Designing a nanobody against ribosomal protein uL23

The target is uL23, a protein of the large subunit of the bacterial ribosome. Its binding site combines a helix and strand near the amino terminus, a hydrophobic patch on another helix, and a loop near the carboxyl terminus.

Target sequence: MIPQEIIIRPILTEKSTELEAVNNQYTFEVHRAANKIEIRKAVEMVFGVRVDKVRTMVMRGNLRRVGRFTGKTRQWKKAVVTLHSGDAIDLYGED

Starting nanobody sequence: EVQLVESGGGLVQAGGSLRLSCVASGITIRDNSMAWYRQPPGNERDWVATILRKNTNYADSVKGRFTVSRDNAKNTLYLQMNSLEPEDTATYYCWDYYNRIWGQGTLVTVSS

This is the structural model for those sequences.
């Protein structure tokens, strides 16, 4: 699995925004087959940052779907990534 | 009704340039990790480039020659391809990692 396939989108909520500001923690939906080692490498490569810690959680239900989803609860993986002091990711910049 | 539609492919001489477009409908792509892949004749799809917000990453074989970009107002993903080589000949696909959908593809042929 290449690093560029692992990070699916940022999770931008009131809680995740607070974690970013207070703890230098960033929340992503990640590929459900990705482990912590793969997620750390992906974040470091994609964003050019140093990662101190990765926590993962398997979530139930739909984060988002395209097409039909009938009769199943779809699992997805969330990652909370703590960056090394002095590193940051700008998730709100466009261009 | 949700779809990605690629365009801009064609026949081009080696050393030439093309700009591919991928127009999304029925979904918004702004927050999603989006990618370009290509499938050379008789081969599997290979990763070319990925964009997430303003962060871009490229396969080594295209780095410095290709540029991925996104226009959120037009809900469109672009791939600017410069200094094209015969080895770039492939069907090019856009991919939305969040919605897990492919476009139909656009053929790029680079002649010697």
């Amino acid at each position: 699995m290449i690093p560029q396939e692992i990070i699916i989108r940022p999770i931008l909520t009131e809680k995740s925004t607070e974690l970013e500001a207070v703890n230098n923690q960033y929340t992503f939906e990640v590929h459900r087959a990705a482990n912590k080692i793969e997620i750390r490498k992906a974040v470091e490569m994609v964003f050019g940052v140093r990662v101190d810690k990765v926590r993962t959680m398997v979530m139930r239900g739909n984060l988002r779907r395209v097409g039909r989803f009938t009769g199943k609860t779809r699992q997805w993986k969330k990652a909370v990534v703590t960056l090394h002091s002095g590193d940051a990711i700008d998730l709100y910049g466009e261009d | 009704e949700v779809q990605l539609v690629e365009s801009g492919g064609g026949l081009v001489q080696a050393g030439g340039s093309l700009r591919l477009s991928c127009v999304a409908s029925g979904i918004t792509i702004r927050d999603n990790s989006m990618a370009w892949y290509r499938q050379p004749p008789g081969n599997e799809r290979d990763w070319v480039a990925t964009i997430l917000r303003k962060n871009t990453n490229y396969a080594d074989s295209v780095k410095g020659r290709f540029t991925v970009s996104r226009d959120n107002a037009k809900n469109t993903l672009y791939l600017q391809m410069n200094s094209l080589e015969p080895e770039d000949t492939a069907t090019y696909y856009c991919w939305d990692y969040y919605n897990r959908i492919w476009g139909q593809g656009t053929l790029v042929t680079v002649s010697s």

All structures and outcomes here are computed predictions, untested at the bench. Numbering runs sequentially along each chain, without an antibody scheme. Every replacement is in the binder, and each step is compared with the baseline, the best design so far.

Does changing serine 33 to glycine make the nanobody bind more tightly? No, predicted binding is far weaker. Ser33, in the first binding loop (CDR1), hydrogen bonds to the backbone of target Ile7, lies against Ile8 and pairs backbones with it. Glycine yields no reliable pose, perhaps because it gives up the side chain and adds flexibility.

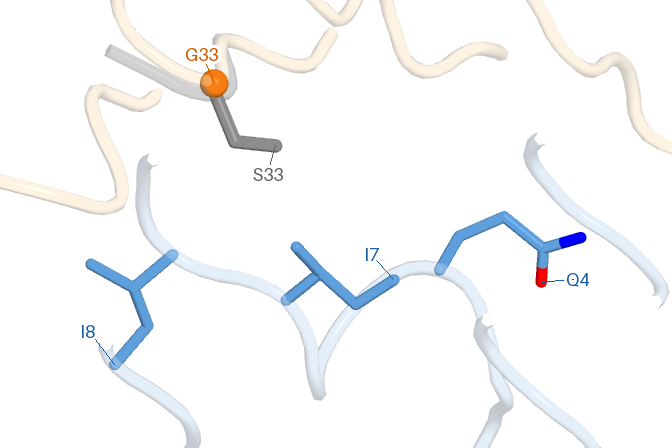
Serine 33 to glycine on the earlier pose, with the old side chain gray, the replacement orange and target Gln4, Ile7 and Ile8 blue. Each close-up shows one of several predicted models, with close polar atoms joined by dashes; the discussion ignores those that don't recur across predictions.

Is the binder better with serine 33 to alanine, lysine 54 to tyrosine and tyrosine 98 to valine? No, it is predicted to be much poorer. This removes the serine hydroxyl, a salt bridge to target Asp90 and a ring resting on target Ile8, Arg9 and Glu29. No convincing complex forms, and the three effects cannot be separated.

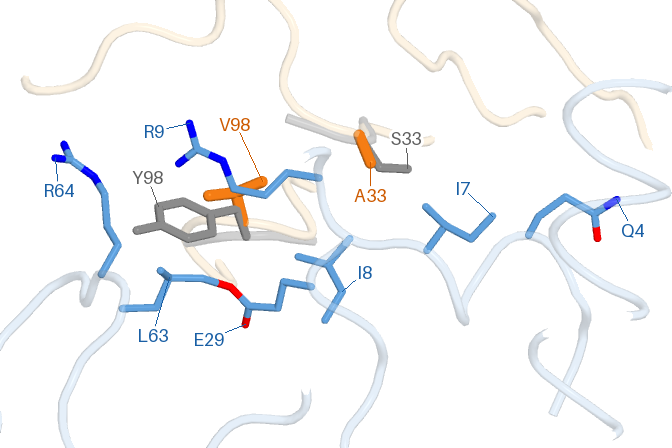
Tyrosine 98 to valine and serine 33 to alanine, overlaid near target Ile8, Arg9 and Glu29.

What would you expect from serine 33 to alanine, asparagine 55 to arginine and tyrosine 98 to tryptophan? Much weaker binding is predicted. Binder Asn55 originally touches target Phe47, but the new contacts are uncertain. Keeping position 98 aromatic is not enough in this combination.

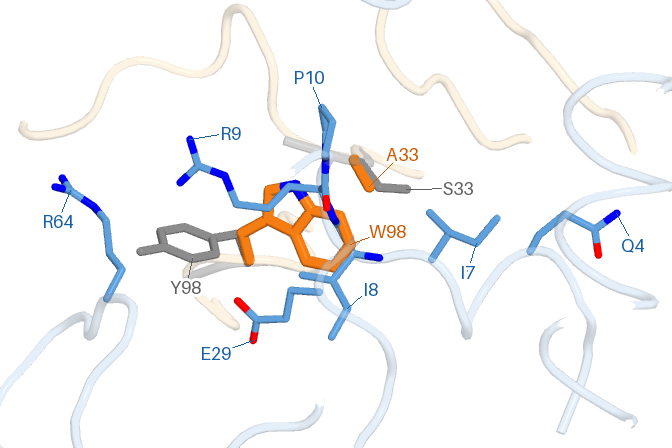
Tyrosine 98 to tryptophan and serine 33 to alanine, overlaid near target Ile7, Ile8 and Arg9.

Do serine 33 to phenylalanine, arginine 53 to leucine and tyrosine 97 to leucine weaken the interaction? Yes, greatly, in the model. Binder Arg53 originally meets target Leu91, while binder Tyr97 covers target Glu5 and Ile8. The variant has no dependable placement; phenylalanine may crowd the target strand, though it is not tested alone.

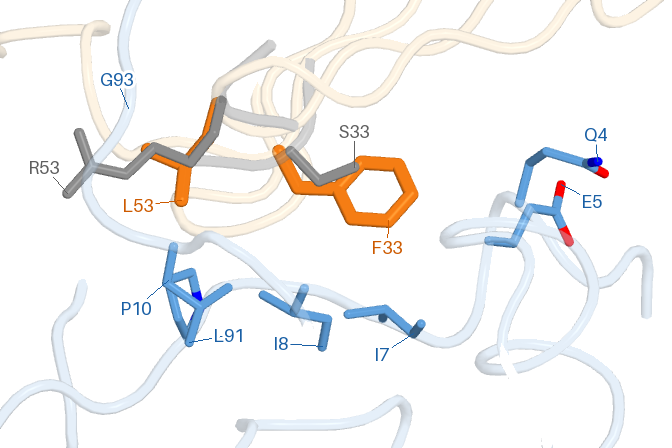
Serine 33 to phenylalanine and arginine 53 to leucine, overlaid near target Ile8 and Leu91.

After arginine 53 to serine, does the nanobody bind more or less avidly? Far less avidly, by prediction. This CDR2 arginine leans on target Leu91 and hydrogen bonds to its backbone. Serine gives no trustworthy pose, suggesting that those contacts matter in the present baseline.

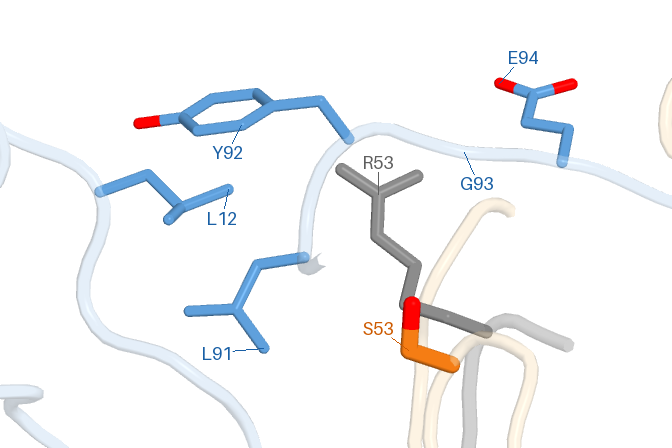
Arginine 53 to serine, overlaid near target Leu91, Tyr92 and Glu94.

Does a variant with asparagine 55 to arginine, asparagine 57 to aspartate and tyrosine 97 to proline bind more tightly? No, computed binding is weaker. Arg55 adds a hydrogen bond to the backbone of target Val46, Asp57 adds one to target Gln4, and binder Arg70 gains a salt bridge to target Asp95. Proline loses contact with target Glu5 and may strain CDR3, possibly outweighing these gains.

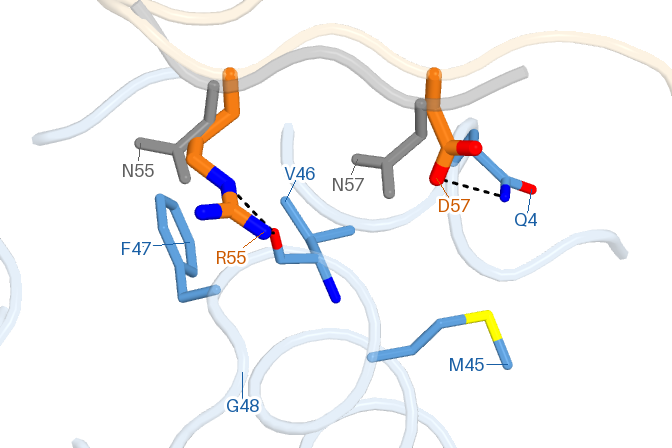
Asparagine 55 to arginine and asparagine 57 to aspartate, beside target Gln4, Val46 and Phe47.

Does serine 33 to glutamine make a better binder? No, a poorer one is predicted. Glutamine hydrogen bonds to the target backbone at Gln4 as well as Ile7, but no longer nestles against Ile8. Binder Tyr37 loses its bond to target Glu5, and binder Tyr97 leaves target Ile8, so the longer side chain may unsettle its neighbors.

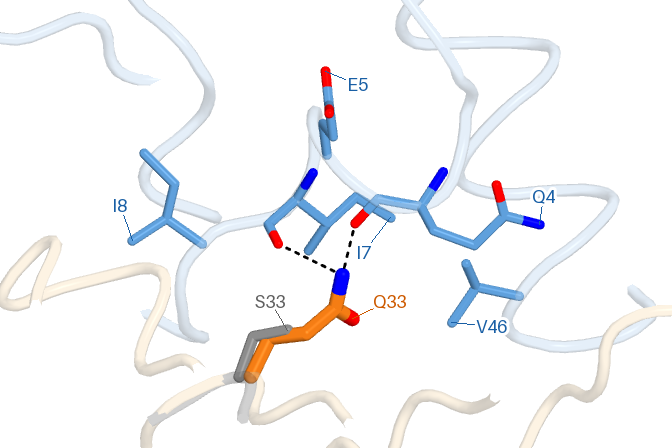
Serine 33 to glutamine, beside target Gln4, Ile7 and Ile8.

What might asparagine 57 to tyrosine do to binding strength? It is expected to reduce it sharply. The ring settles against target Gln4 and Val46, which asparagine only grazes. However, binder Tyr37, Trp47 and Tyr97 lose interactions with target Glu5, Ile2 and Ile8, respectively. A local gain seems to cost the wider fit.

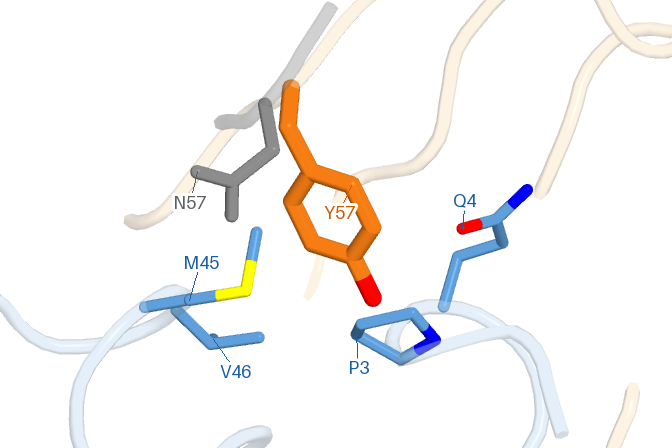
Asparagine 57 to tyrosine, beside target Gln4, Met45 and Val46.

Do aspartate 31 to glutamine, serine 33 to histidine and arginine 100 to glutamine weaken the interaction? Yes, the modelled interaction weakens. Position 31 stays peripheral, His33 reaches the backbone of target Gln4, and Gln100 drops the contact with target Arg74. Binder Tyr97 again leaves target Ile8, hinting that bulk at 33 is disruptive.

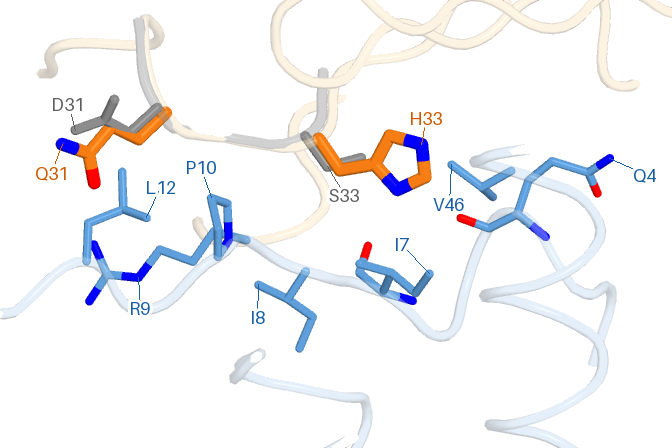
Serine 33 to histidine and aspartate 31 to glutamine, beside target Gln4, Ile8 and Pro10.

After leucine 52 to tyrosine, is binding more or less avid? Less avid, the model suggests. Leucine sits against target Ile7 and Phe47. Tyrosine keeps Phe47 and hydrogen bonds to the backbone of target Asp90, but loses Ile7, and the nanobody adopts a different pose.

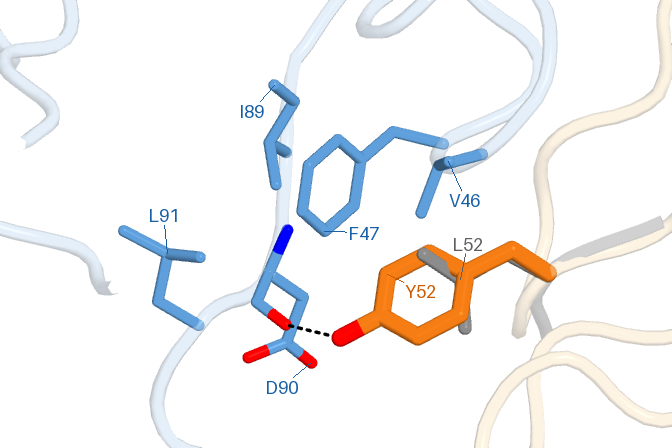
Leucine 52 to tyrosine near target Phe47 and Asp90, with the old binder laid onto the new pose.

Do aspartate 31 to glycine, tyrosine 98 to aspartate and asparagine 99 to tryptophan tighten binding? No, it is predicted to be far weaker, with no clear docking arrangement. Of the original residues, only Tyr98 makes substantial target contact, so losing its ring is a plausible but unproven cause.

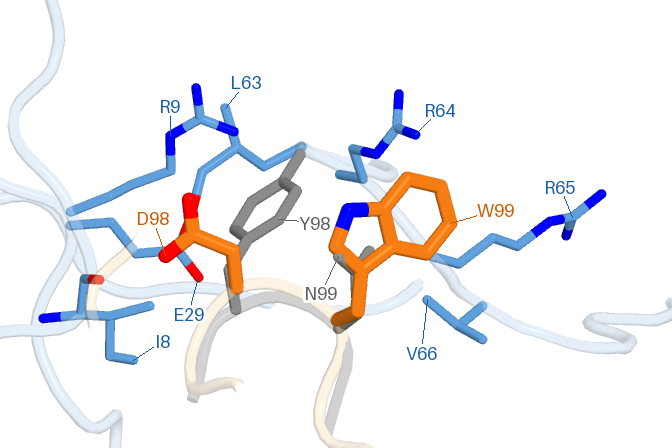
Tyrosine 98 to aspartate and asparagine 99 to tryptophan, overlaid near target Ile8, Arg9 and Glu29.

Is the binder better with serine 33 to valine, arginine 100 to tyrosine and isoleucine 101 to leucine? No, it is computed to be much poorer. Valine cannot reproduce the serine side chain's hydrogen bonding, while Arg100 originally touches target Arg74 and Ile101 has no steady partner. The new contacts cannot be assigned.

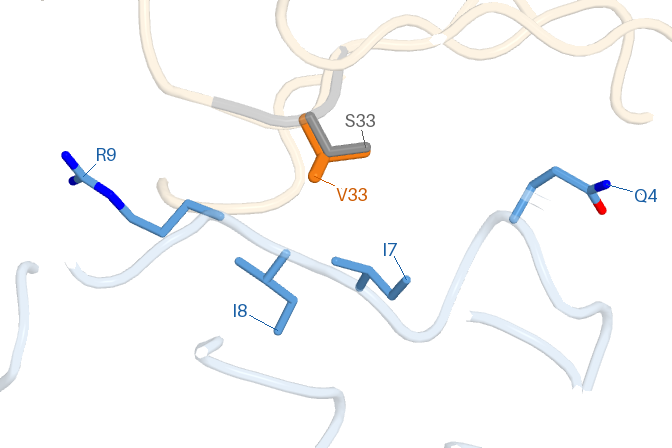
Serine 33 to valine, overlaid near target Ile7, Ile8 and Arg9.

What would you expect leucine 52 to glutamate to do? It is predicted to weaken binding severely. No credible pose emerges, probably because a charged carboxylate is costly to bury against hydrophobic target Ile7 and Phe47.

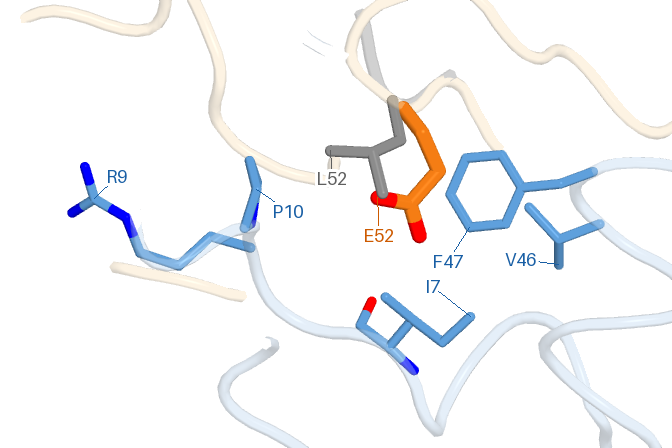
Leucine 52 to glutamate, overlaid near target Ile7, Val46 and Phe47.

Does serine 33 to valine alone weaken the interaction? Yes, drastically, by prediction. This replacement is enough by itself to leave the pose unresolved. A branched, nonpolar side chain seems ill suited to a spot where serine bonds to the backbone of target Ile7.

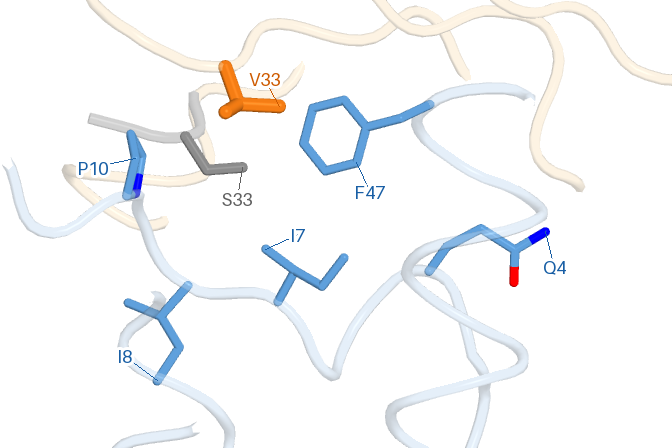
Serine 33 to valine, beside target Ile7, Ile8 and Phe47.

After arginine 53 to glycine, tyrosine 97 to leucine and arginine 100 to glutamine, is binding more or less avid? More avid, the model indicates, and all three enter the baseline. Gly53 only brushes target Leu91, Leu97 keeps target Glu5 but not Ile8, and Gln100 removes a positive charge from beside target Arg74.

Elsewhere, binder Arg30 and Asp31 engage target Tyr92, binder Ser33 adds a hydrogen bond to the backbone of target Ile8, and binder Thr50 eases off target Gln4. Reduced repulsion and a more flexible CDR2 may both help. No replacement earns sole credit, and Leu97 and Gln100 each appear in an earlier losing combination.

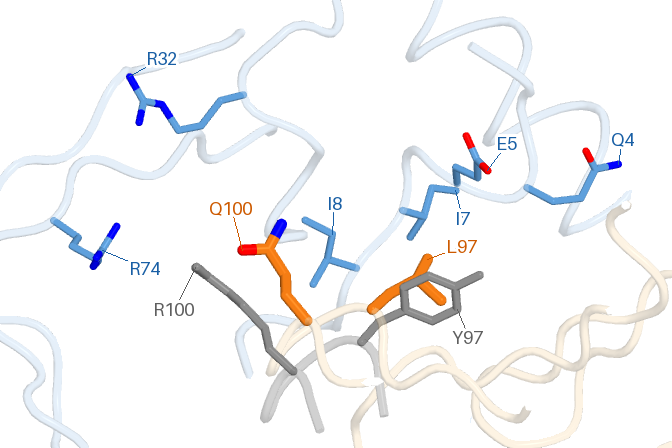
Tyrosine 97 to leucine and arginine 100 to glutamine, beside target Glu5, Ile8 and Arg74.

Do leucine 52 to aspartate, leucine 97 to threonine and tyrosine 98 to aspartate give tighter binding than this baseline? No, predicted binding is far weaker. Binder Leu52 now lies against target Phe47 and Leu91, and binder Tyr98 also hydrogen bonds to target Arg9. The variant cannot be placed reliably, plausibly because smaller polar groups strip away nonpolar contact.

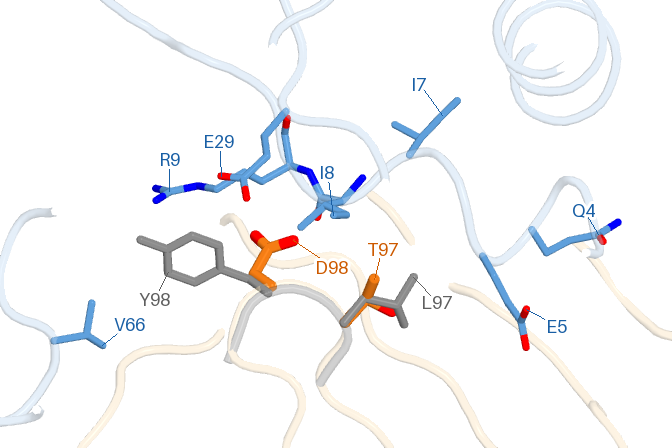
Tyrosine 98 to aspartate and leucine 97 to threonine, overlaid near target Glu5, Ile8 and Arg9.

Do glycine 26 to alanine, serine 33 to threonine and threonine 50 to tyrosine make a better binder? No, a much poorer one is predicted. Ala26 has no steady target contact, and Thr33 preserves serine's interactions. Tyr50 presses on target Gln4 and Val46, while binder Trp47, Leu52 and Asn57 lose interactions with target Ile2, Leu91 and Val46, respectively. Crowding by the ring is one possible reason.

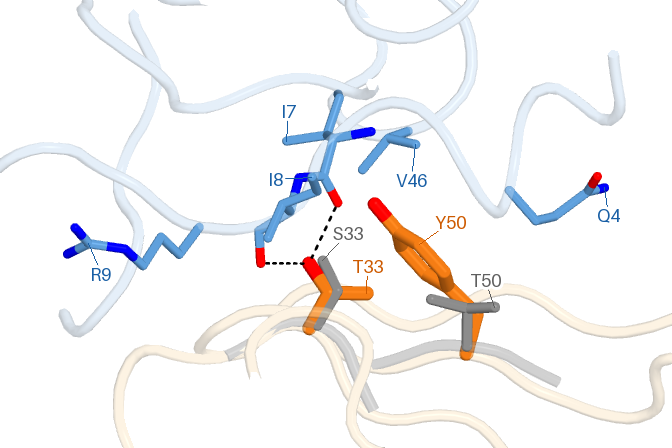
Serine 33 to threonine and threonine 50 to tyrosine, beside target Gln4, Ile8 and Val46.

What might aspartate 31 to glycine, threonine 50 to lysine and tyrosine 98 to arginine do? Binding is expected to fall steeply, and no pose is well supported. The side chain bonding to target Tyr92 disappears, lysine adds length near target Gln4, and arginine brings a like charge toward target Arg9. Any of these could contribute.

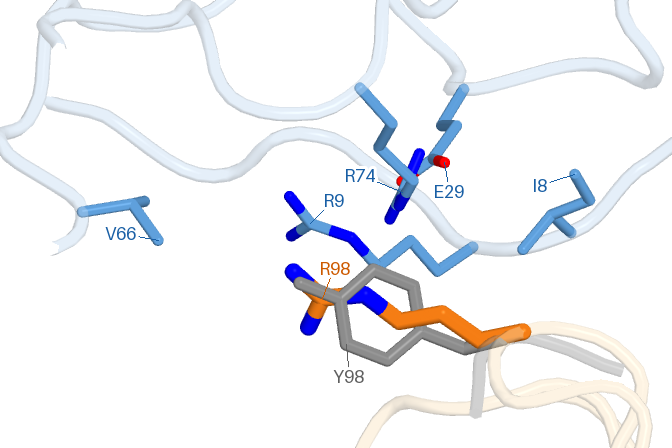
Tyrosine 98 to arginine, overlaid near target Ile8, Arg9 and Glu29.

Does asparagine 55 to tyrosine weaken the interaction? No, the predicted interaction tightens, and the replacement is kept. Tyrosine retains target Phe47, extends across Ile89, Asp90 and Leu91, and hydrogen bonds to the Asp90 backbone. Bridging the target's helix and loop apparently outweighs the contact lost between binder Lys54 and target Tyr92.

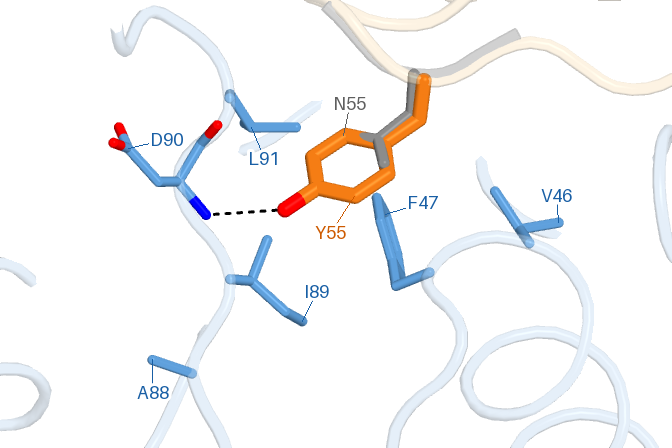
Asparagine 55 to tyrosine, beside target Phe47, Ile89, Asp90 and Leu91.

The best design carries arginine 53 to glycine, asparagine 55 to tyrosine, tyrosine 97 to leucine and arginine 100 to glutamine. It is predicted to bind far better than the start, with a confidently modelled interface.

Final sequence: EVQLVESGGGLVQAGGSLRLSCVASGITIRDNSMAWYRQPPGNERDWVATILGKYTNYADSVKGRFTVSRDNAKNTLYLQMNSLEPEDTATYYCWDLYNQIWGQGTLVTVSS

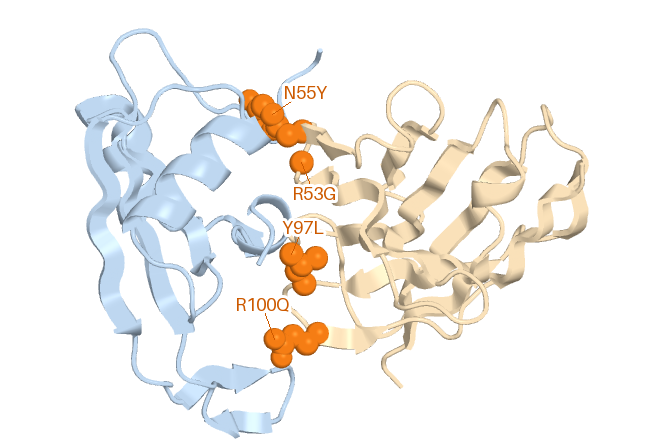
The final complex, with the target pale blue, the binder pale orange and the changed side chains as orange spheres.

The predictions favor a small hydrogen bonding side chain, serine, at binder position 33, against the backbone of target Ile7 and Ile8. They favor leucine at 52 and tyrosine at 55 over target Phe47 and Leu91. They also support keeping tyrosine at 98 against target Ile8, Arg9 and Glu29, although it is never replaced alone. Binder Asp31, Tyr37 and Asn57 supply further hydrogen bonds, and framework Trp47 covers target Ile2 and Gln4. Binder Gly53, Leu97 and a neutral Gln100 are favored as a set.

The predictions argue against glycine, valine or long side chains at 33, acidic residues at 52, and bulky rings at 57 and possibly 50. Against this target, they favor an added contact when the rest of the interface stays largely in place.